The target is a putative Fis-like DNA-binding protein from Gammaproteobacteria.

Target sequence: MDVPSFEQEQSGEPASSGNLASGCVLAESVRNALDQYFETLDGQSSHDLYALVMNEVERPLLACVLERCNGNQSRAAALLGLNRATLRKKLRAHGLISENGHGNGNGAQR

Starting nanobody, numbered sequentially along the chain: QVQLVETGGGLVQPGGSLRLSCTASGFTVRIYNMTWYRQAPGKQRELVAVIRANSDRTNYTDSVRGRFTISRDNTKNMVYLQMNSLKPEDTAVYYCNVLFRNSWGQGTQVTVSS

In silico complex, binder last:
Amino acid sequence: MDVPSFEQEQSGEPASSGNLASGCVLAESVRNALDQYFETLDGQSSHDLYALVMNEVERPLLACVLERCNGNQSRAAALLGLNRATLRKKLRAHGLISENGHGNGNGAQR
Amino acid sequence: QVQLVETGGGLVQPGGSLRLSCTASGFTVRIYNMTWYRQAPGKQRELVAVIRANSDRTNYTDSVRGRFTISRDNTKNMVYLQMNSLKPEDTAVYYCNVLFRNSWGQGTQVTVSS
């Protein structure tokens, strides 16, 4: 058993129980959105909840990073830690880049 | 300039029907989870229906399931709420929005009374 040190015990207990949860803007935002959602829709609506929440978080994440990269998808992919094909698919799904080339005519492919 | 304008509200008798419309500008409704909310006097705003991004999948709060239908017209950039078998408890201001977005239009008043 390691000797209990004043530093380890203090930093672990206060931060893990209250300080990290308090002031975590992203975590609080997600919690508030879900609390509201569950108050208005009960258990039957939760089949797709993961995708609903992740889409609303992912869109501003990708938009902000792409803007910082001046629209350069390769730089944005590197910054996000995603491969370029995955990023491009997500950007199209969120409407952050056009579905140019054959993509917009995809319905005409039938 | 994102804008959502709700129309189609009115006074209707119990058991009647109304169709609400939401005209969206500044973004494309196809790629967002679109919602209808309502707020009755003295109550908090509640989520009524959701139609999912890039799909026809929908969900409803229990009190309206089977009576209300949310739909989307991507060519007109519009969202609808078909309300059937209306009850006095459905009386509220109805709002269209993107899921989790906290900015609201004027809404449209629905009043169900004899």

None of these binders has been made or tested; all structures and binding effects are predictions.

Problem: Are R30Y and N59S together harmful or helpful to the complex? In the starting binder, R30 has no stable target contact, and N59 only brushes target S45 and S46.

Solution: Harmful, in the prediction, so the starting design stays. The variant cannot be placed reliably on the target, and the sparse original contacts do not explain why.

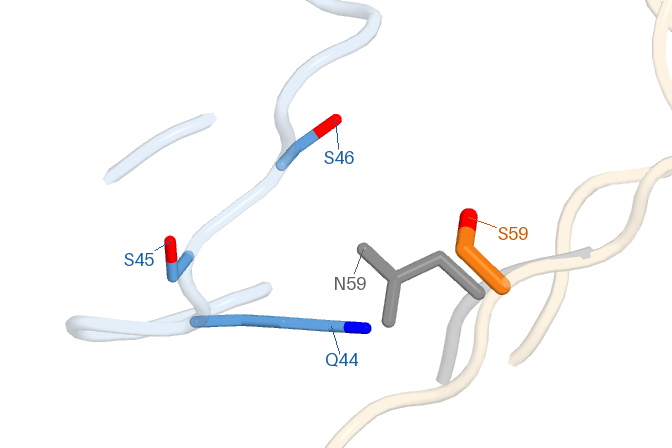
N59S near target Q44, S45 and S46, with the old side chain gray, the new one orange and target residues blue. Each close-up shows one of several predicted models, with close polar atoms joined by dashes; the discussion ignores those that don't recur across predictions.

Problem: Is the pair Y32E and F100W favourable or unfavourable for binding? In CDR1, Y32 rests against target R59. In CDR3, F100 nestles among target A33, Y37, L52, V53 and E56.

Solution: Favourable, as modelled, and both edits carry forward. E32 forms a salt bridge with target R59, though it lies near the like-charged E56. W100 keeps the old contacts and adds a hydrogen bond to the backbone of target A33, while binder R52 picks up target A51. Either edit could be responsible.

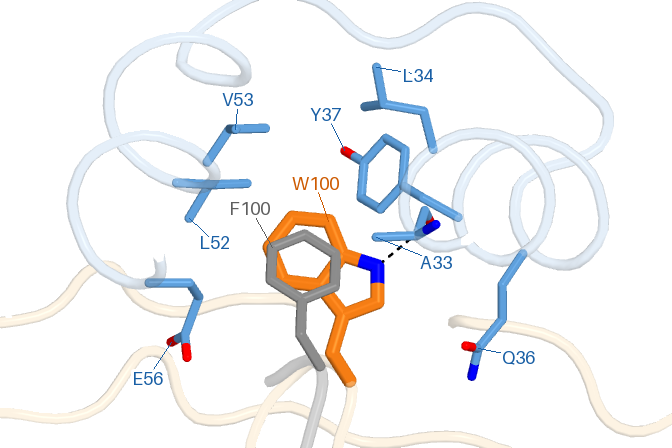
F100W among target A33, Y37, L52, V53 and E56.

Problem: If N54H and R57Q were the only differences from the best design so far, would binding stay the same? In CDR2, N54 hydrogen-bonds to the backbone of target A93, and R57 forms a salt bridge with target D48.

Solution: No, predicted binding falls sharply, and no reliable pose emerges. Glutamine cannot keep the charge pairing, and histidine may fit poorly where asparagine reaches the backbone.

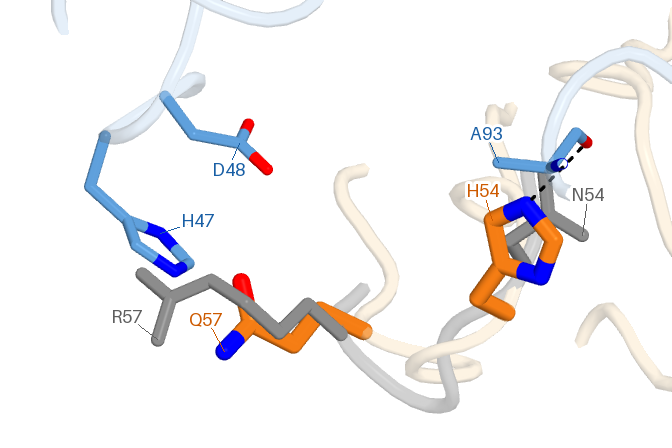
N54H and R57Q with target H47, D48 and A93.

Problem: Do T28Y and N102T harm or help the complex? T28 in CDR1 has no lasting target contact, while N102 in CDR3 hydrogen-bonds to target Q36.

Solution: They harm the modelled complex badly, leaving its arrangement uncertain. Threonine may be too short to reach target Q36, though the added tyrosine could also matter.

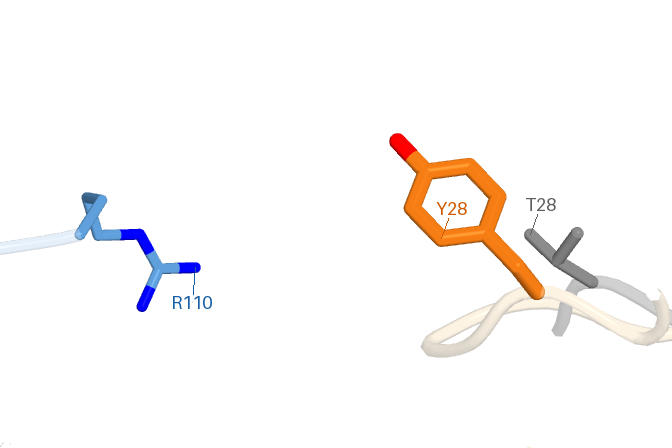
T28Y with target R110.

Problem: Are I31W and L99S favourable or unfavourable? I31 in CDR1 touches target H94, and its backbone hydrogen-bonds to target R59. L99 in CDR3 lies against target Y37 and L52.

Solution: Strongly unfavourable for predicted binding, with no dependable placement. Small, polar serine probably covers the hydrophobic patch poorly, and tryptophan may crowd its own site.

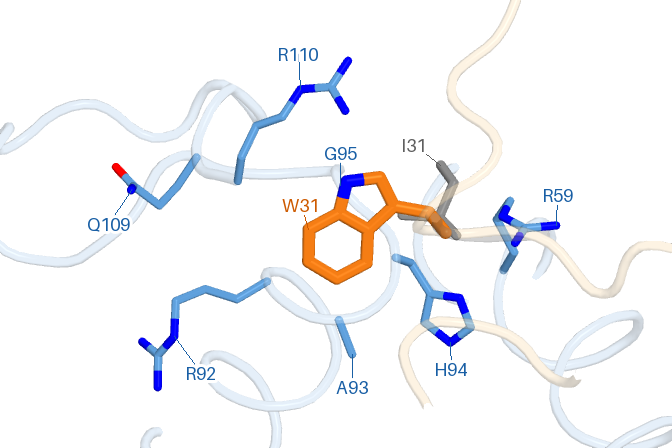
I31W, laid onto the earlier design's pose, near target R59, H94 and G95.

Problem: Would binding hold steady with just N59D and L99A? N59 in CDR2 grazes target S46, H47 and D48, and L99 covers target Y37 and L52.

Solution: No, it is expected to drop steeply, and the pose is unresolved. Alanine, like serine, removes most of leucine's hydrophobic surface, which may be costly. The new aspartate could also repel target D48.

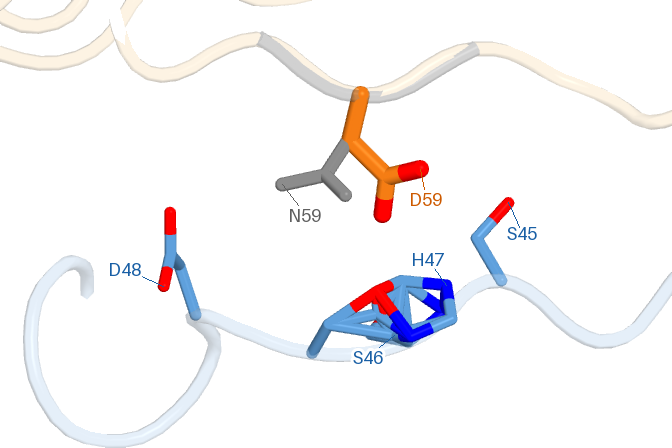
N59D, laid onto the earlier design's pose, beside target S46, H47 and D48.

Problem: Is combining E32M with V50L harmful or helpful? E32 pairs with target R59 while sitting near E56, and V50 in CDR2 touches target L52.

Solution: Harmful, by prediction. M32 leans on target R59, and L50 still meets target L52. The binder's framework gains contacts with target T40, but its D62 approaches the like-charged target D42. Binder L47 also loses target Y37, and R52 loses target A51. The missing salt bridge or these wider shifts could explain the decline.

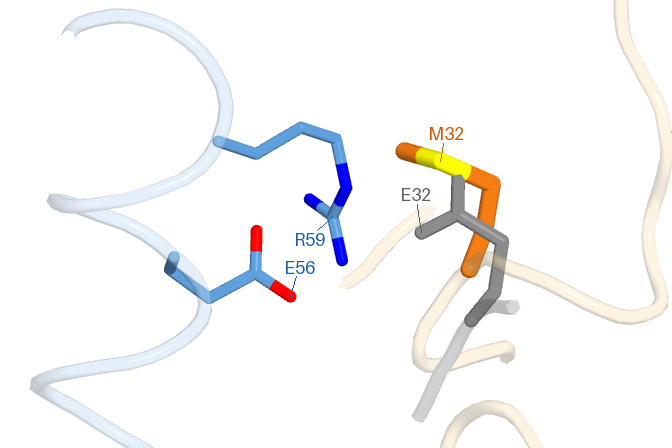
E32M beside target E56 and R59.

Problem: Do I31N and W100F work for or against binding? I31 contacts target H94 and R59. W100 fills the site around target Y37 and V53 and bonds to the backbone of A33.

Solution: Heavily against predicted binding, with no trustworthy pose. Asparagine offers less hydrophobic surface, and phenylalanine lacks tryptophan's hydrogen-bond donor, but this design cannot separate the two effects.

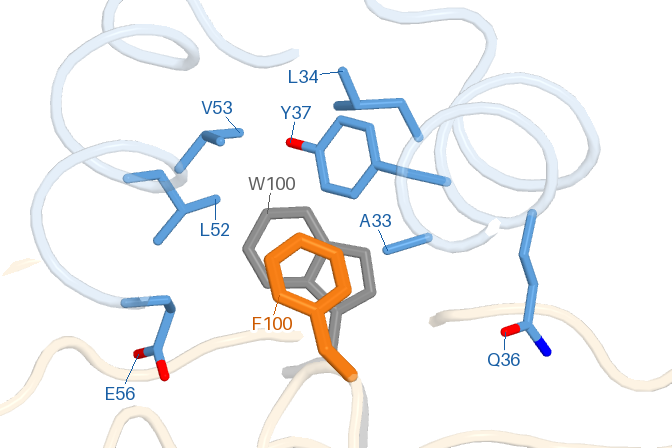
W100F among target A33, Y37, L52 and V53.

Problem: If E32R and W100F were the only edits, would binding be unchanged? E32 sits by target R59 and E56, attracted to one and repelled by the other. W100 occupies its largely hydrophobic site, bonded to target A33.

Solution: No, predicted binding increases, and this becomes the best design so far. R32 forms a salt bridge with target E56 and lies along R59 despite their like charges. F100 loses target A33 but keeps its other partners, and binder R52 lets go of target A51.

The binder now differs from the start only by Y32R, so arginine earns the gain over the start, plausibly by pairing with target E56. Tryptophan is dispensable here, which casts suspicion on I31N in the previous design.

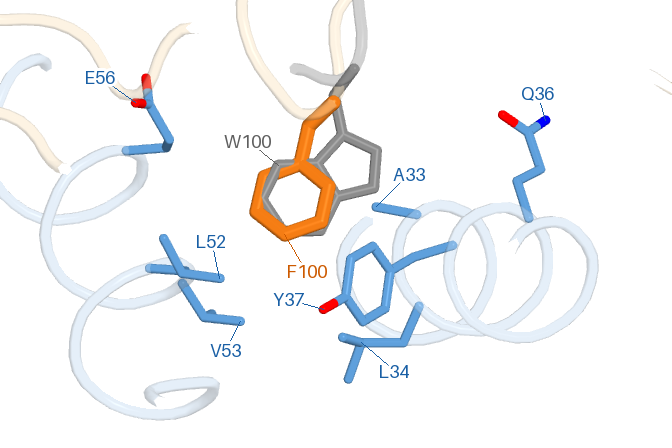
W100F with target A33, Y37, V53 and E56.

Problem: Are R32Y and N54G harmful or helpful? R32 bridges to target E56, and N54 hydrogen-bonds to the backbone of target A93.

Solution: Very harmful, as computed, and the binder finds no clear position. Tyrosine gives up the salt bridge, while glycine removes the side chain that meets A93 and may loosen CDR2.

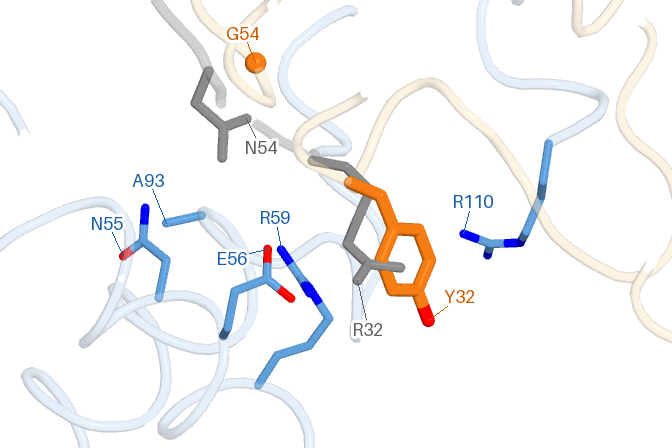
R32Y and N54G with target E56, R59 and A93.

Problem: Is the pair R32S and R101E favourable or unfavourable? R32 engages target E56 and R59, whereas R101 in CDR3 has no regular target partner.

Solution: Highly unfavourable in the prediction, with no convincing pose. Serine has neither arginine's reach nor its charge, and a new glutamate may be unwelcome near a target face with several acidic residues.

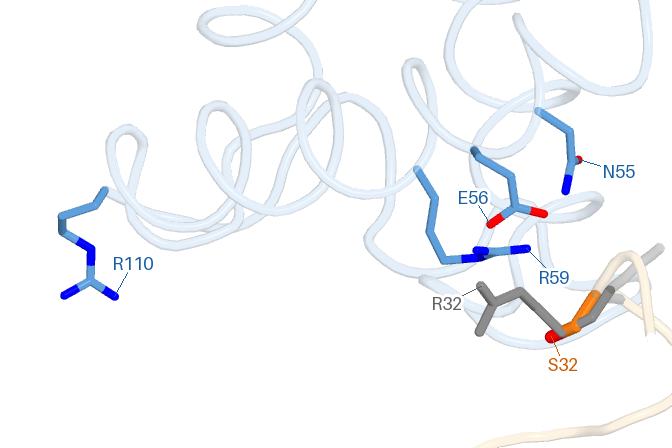
R32S near target N55, E56 and R59.

Problem: Would R30L and F100L leave binding as it is? R30 in CDR1 skims target R92, A93 and G95, and F100 presses against target Y37, L52, V53 and E56.

Solution: No, modelled binding decreases greatly, and the placement is unreliable. Leucine may fill the site at binder position 100 less well than an aromatic ring. However, both designs replacing R30 fare worse, so that edit cannot be dismissed.

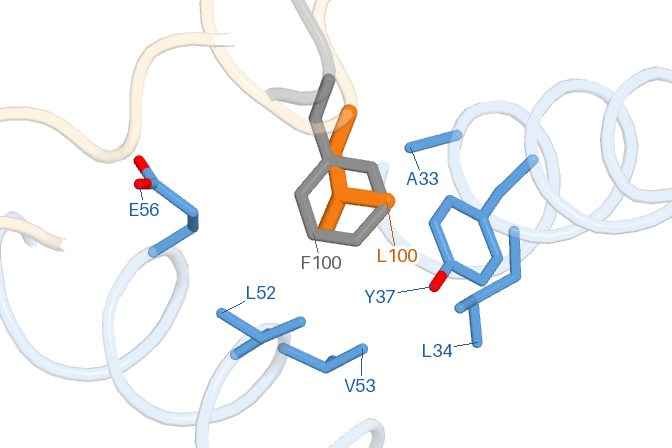
F100L among target Y37, L52, V53 and E56.

Problem: Do L99M and R101G harm or help the complex? L99 touches target Y37 and L52, and R101 makes no persistent target contact.

Solution: Neither; the prediction is roughly neutral, and the edits are not kept. M99 covers the same residues, and G101 remains unengaged. Binder N33 loses hydrogen bonds to target L52 and E56, and D62 loses target Q44, with no evident net cost. Methionine seems to supply the hydrophobic bulk that serine and alanine lack.

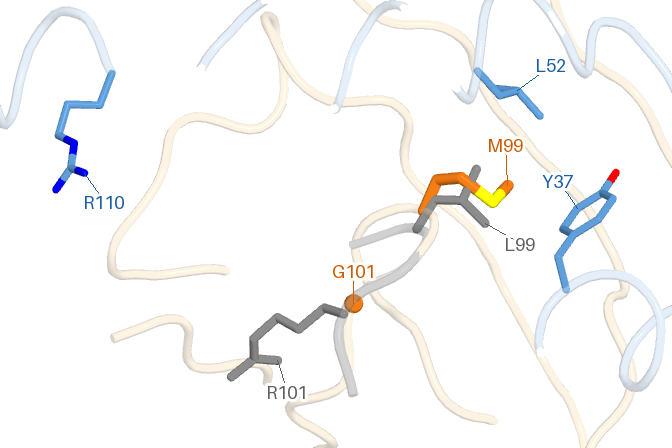
L99M and R101G with target Y37, L52 and R110.

Problem: Are I31Y and R52L favourable or unfavourable? I31 touches target H94 and G95, with backbone hydrogen bonds to target N55 and R59. R52 in CDR2 forms a salt bridge with target D48.

Solution: Favourable for predicted binding, and both edits join the best design so far. Y31 lacks those backbone bonds but spreads across target A93, H94 and G95. Binder L52 gives up the salt bridge and fits against target D48 and L52. Framework contacts also shift, with L47 meeting target T40, and T61 and S63 engaging target Q44. Better packing may outweigh the lost polar bonds, though neither edit can be credited alone.

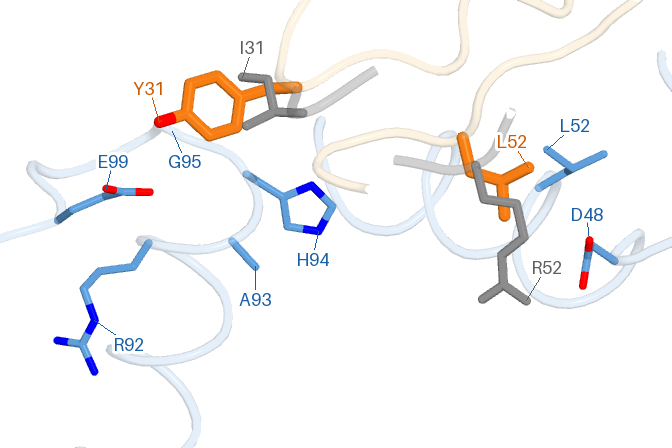
I31Y and R52L with target D48, L52, A93, H94 and G95.

Problem: With Y31N and L52P as the only differences, would binding stay the same? Y31 spans target A93 to G95, and binder L52 contacts target D48 and L52.

Solution: No, it is predicted to weaken greatly. N31 retains only H94 of that stretch, adding a backbone hydrogen bond to target R59, and P52 hardly reaches target L52. Binder R57 and N59 each lose a contact with target D48, suggesting that proline disturbs CDR2.

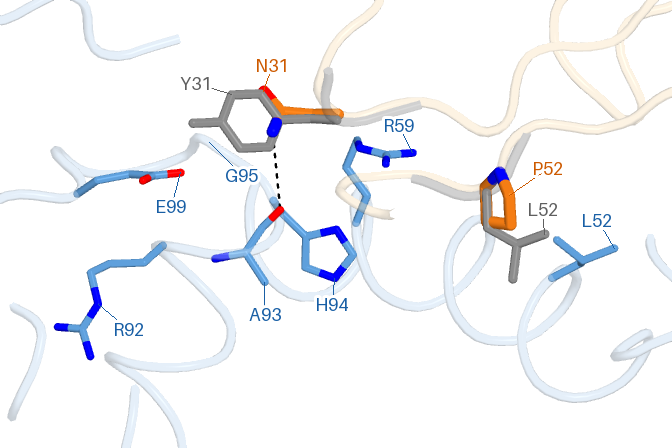
Y31N and L52P with target L52, R59 and H94.

Problem: Are N33L and L52Y harmful or helpful? N33 in CDR1 hydrogen-bonds to target E56 and the backbone of target L52. The binder's own L52 rests on target D48 and L52.

Solution: Severely harmful, as modelled, with no settled pose. Leucine cannot make asparagine's side-chain hydrogen bonds, and tyrosine may be too bulky at position 52. Since N33 loses bonds in the earlier neutral design too, crowding could matter as much.

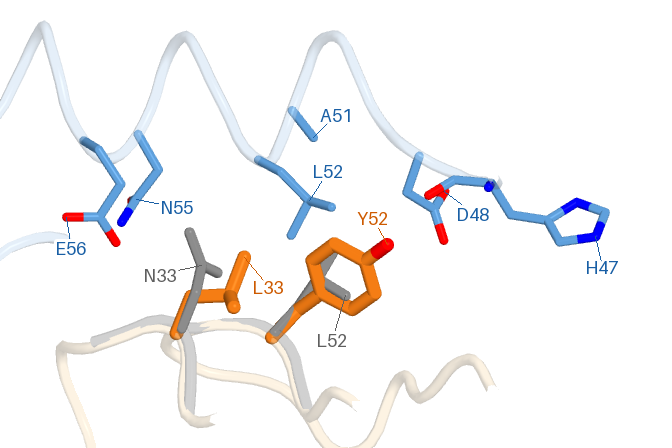
N33L and L52Y, laid onto the earlier design's pose, near target D48, L52 and E56.

Problem: Do Y31N and R101K favour or disfavour binding? Y31 lies over target A93, H94 and G95, while R101 has no consistent partner.

Solution: They disfavour predicted binding. N31 touches target H94 and hydrogen-bonds to the backbone of A93, and K101 makes no lasting contact. Because lysine preserves the charge, the missing tyrosine ring is the likelier cause.

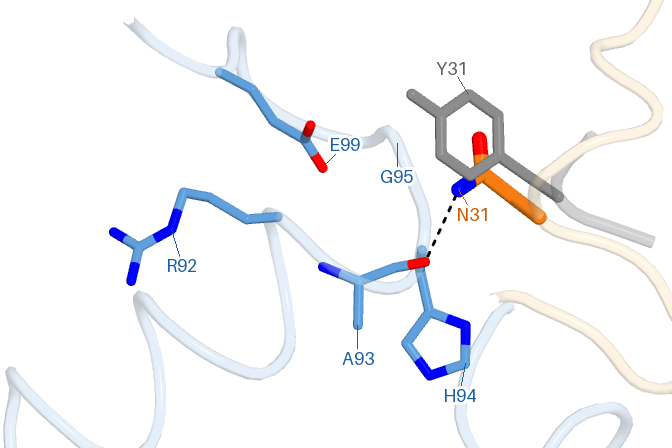
Y31N beside target A93, H94 and G95.

Problem: Would binding remain the same with only Y31T and R57Q? Y31 covers target A93 to G95, and R57 holds a salt bridge with target D48.

Solution: No, a large decrease is predicted. T31 reaches only target H94, and Q57 makes a hydrogen bond to target D48 in place of the salt bridge. Reduced packing and lost charge pairing may both contribute.

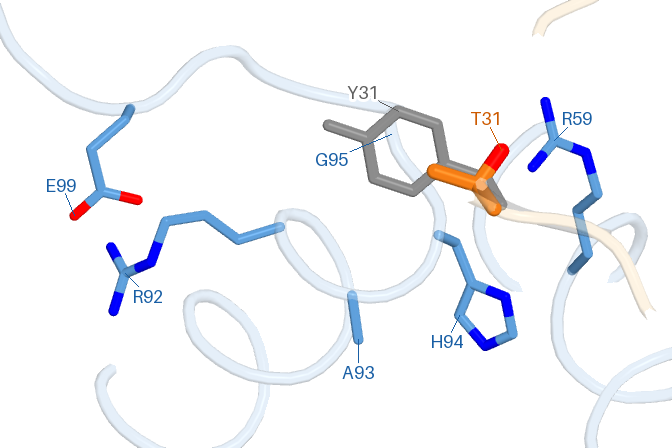
Y31T near target A93, H94 and G95.

Problem: Are Y31R and F100D harmful or helpful? Y31 sits on target A93 to G95, and F100 now contacts target A33, Y37, V53 and E56.

Solution: Very harmful to the computed complex, whose arrangement is unclear. Aspartate would put a negative charge in a mostly hydrophobic site beside target E56, and arginine may replace tyrosine's flat ring poorly.

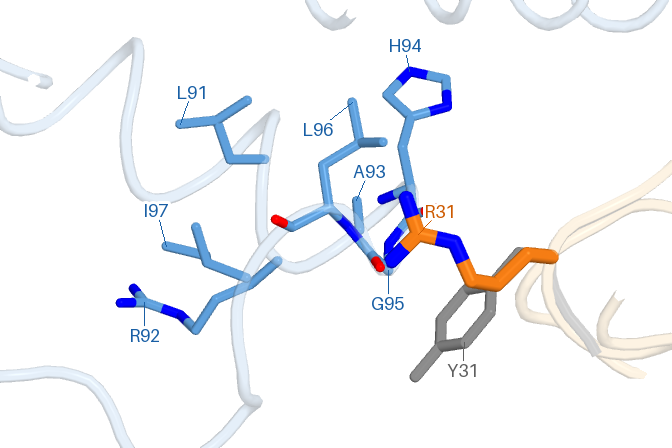
Y31R, laid onto the earlier design's pose, near target R92, A93, H94 and G95.

The best design overall carries I31Y, Y32R and R52L. It is predicted to bind far better than the start, with moderate confidence in the modelled interface.

Final sequence: QVQLVETGGGLVQPGGSLRLSCTASGFTVRYRNMTWYRQAPGKQRELVAVILANSDRTNYTDSVRGRFTISRDNTKNMVYLQMNSLKPEDTAVYYCNVLFRNSWGQGTQVTVSS

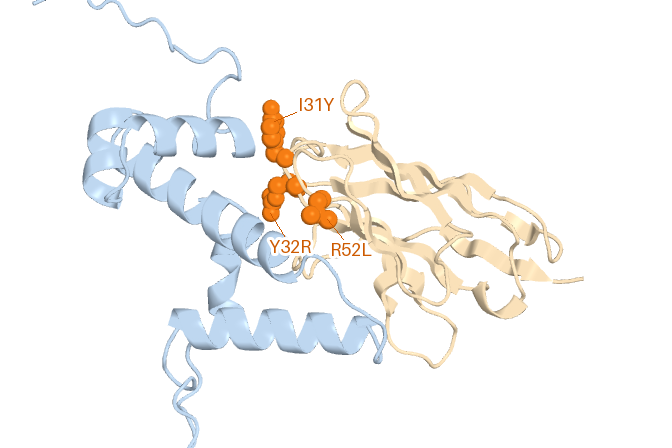
The final complex, with the target pale blue, the binder pale orange and side chains that differ from the start as orange spheres.

Against this target, the predictions favour hydrophobic cover for the helical patch around target Y37, L52 and V53. That means an aromatic ring at binder position 100 and leucine or methionine at 99. They also favour leucine at binder position 52 together with tyrosine at 31, which covers target A93 to G95.

Around that packing, the preferred polar partners are binder R32 and N33 for target E56, R57 for target D48, and N54 for the backbone of target A93. Binder N59 adds hydrogen bonds to target H47 and D48, and the framework extends the interface along target E39 to Q44.

The predictions argue against small residues at binder positions 31 and 99, a non-aromatic residue at 100, proline or tyrosine at 52, acidic residues facing target D48, and removing those polar partners. Because the edits come in pairs, most of these preferences are inferences, firmest where several designs agree.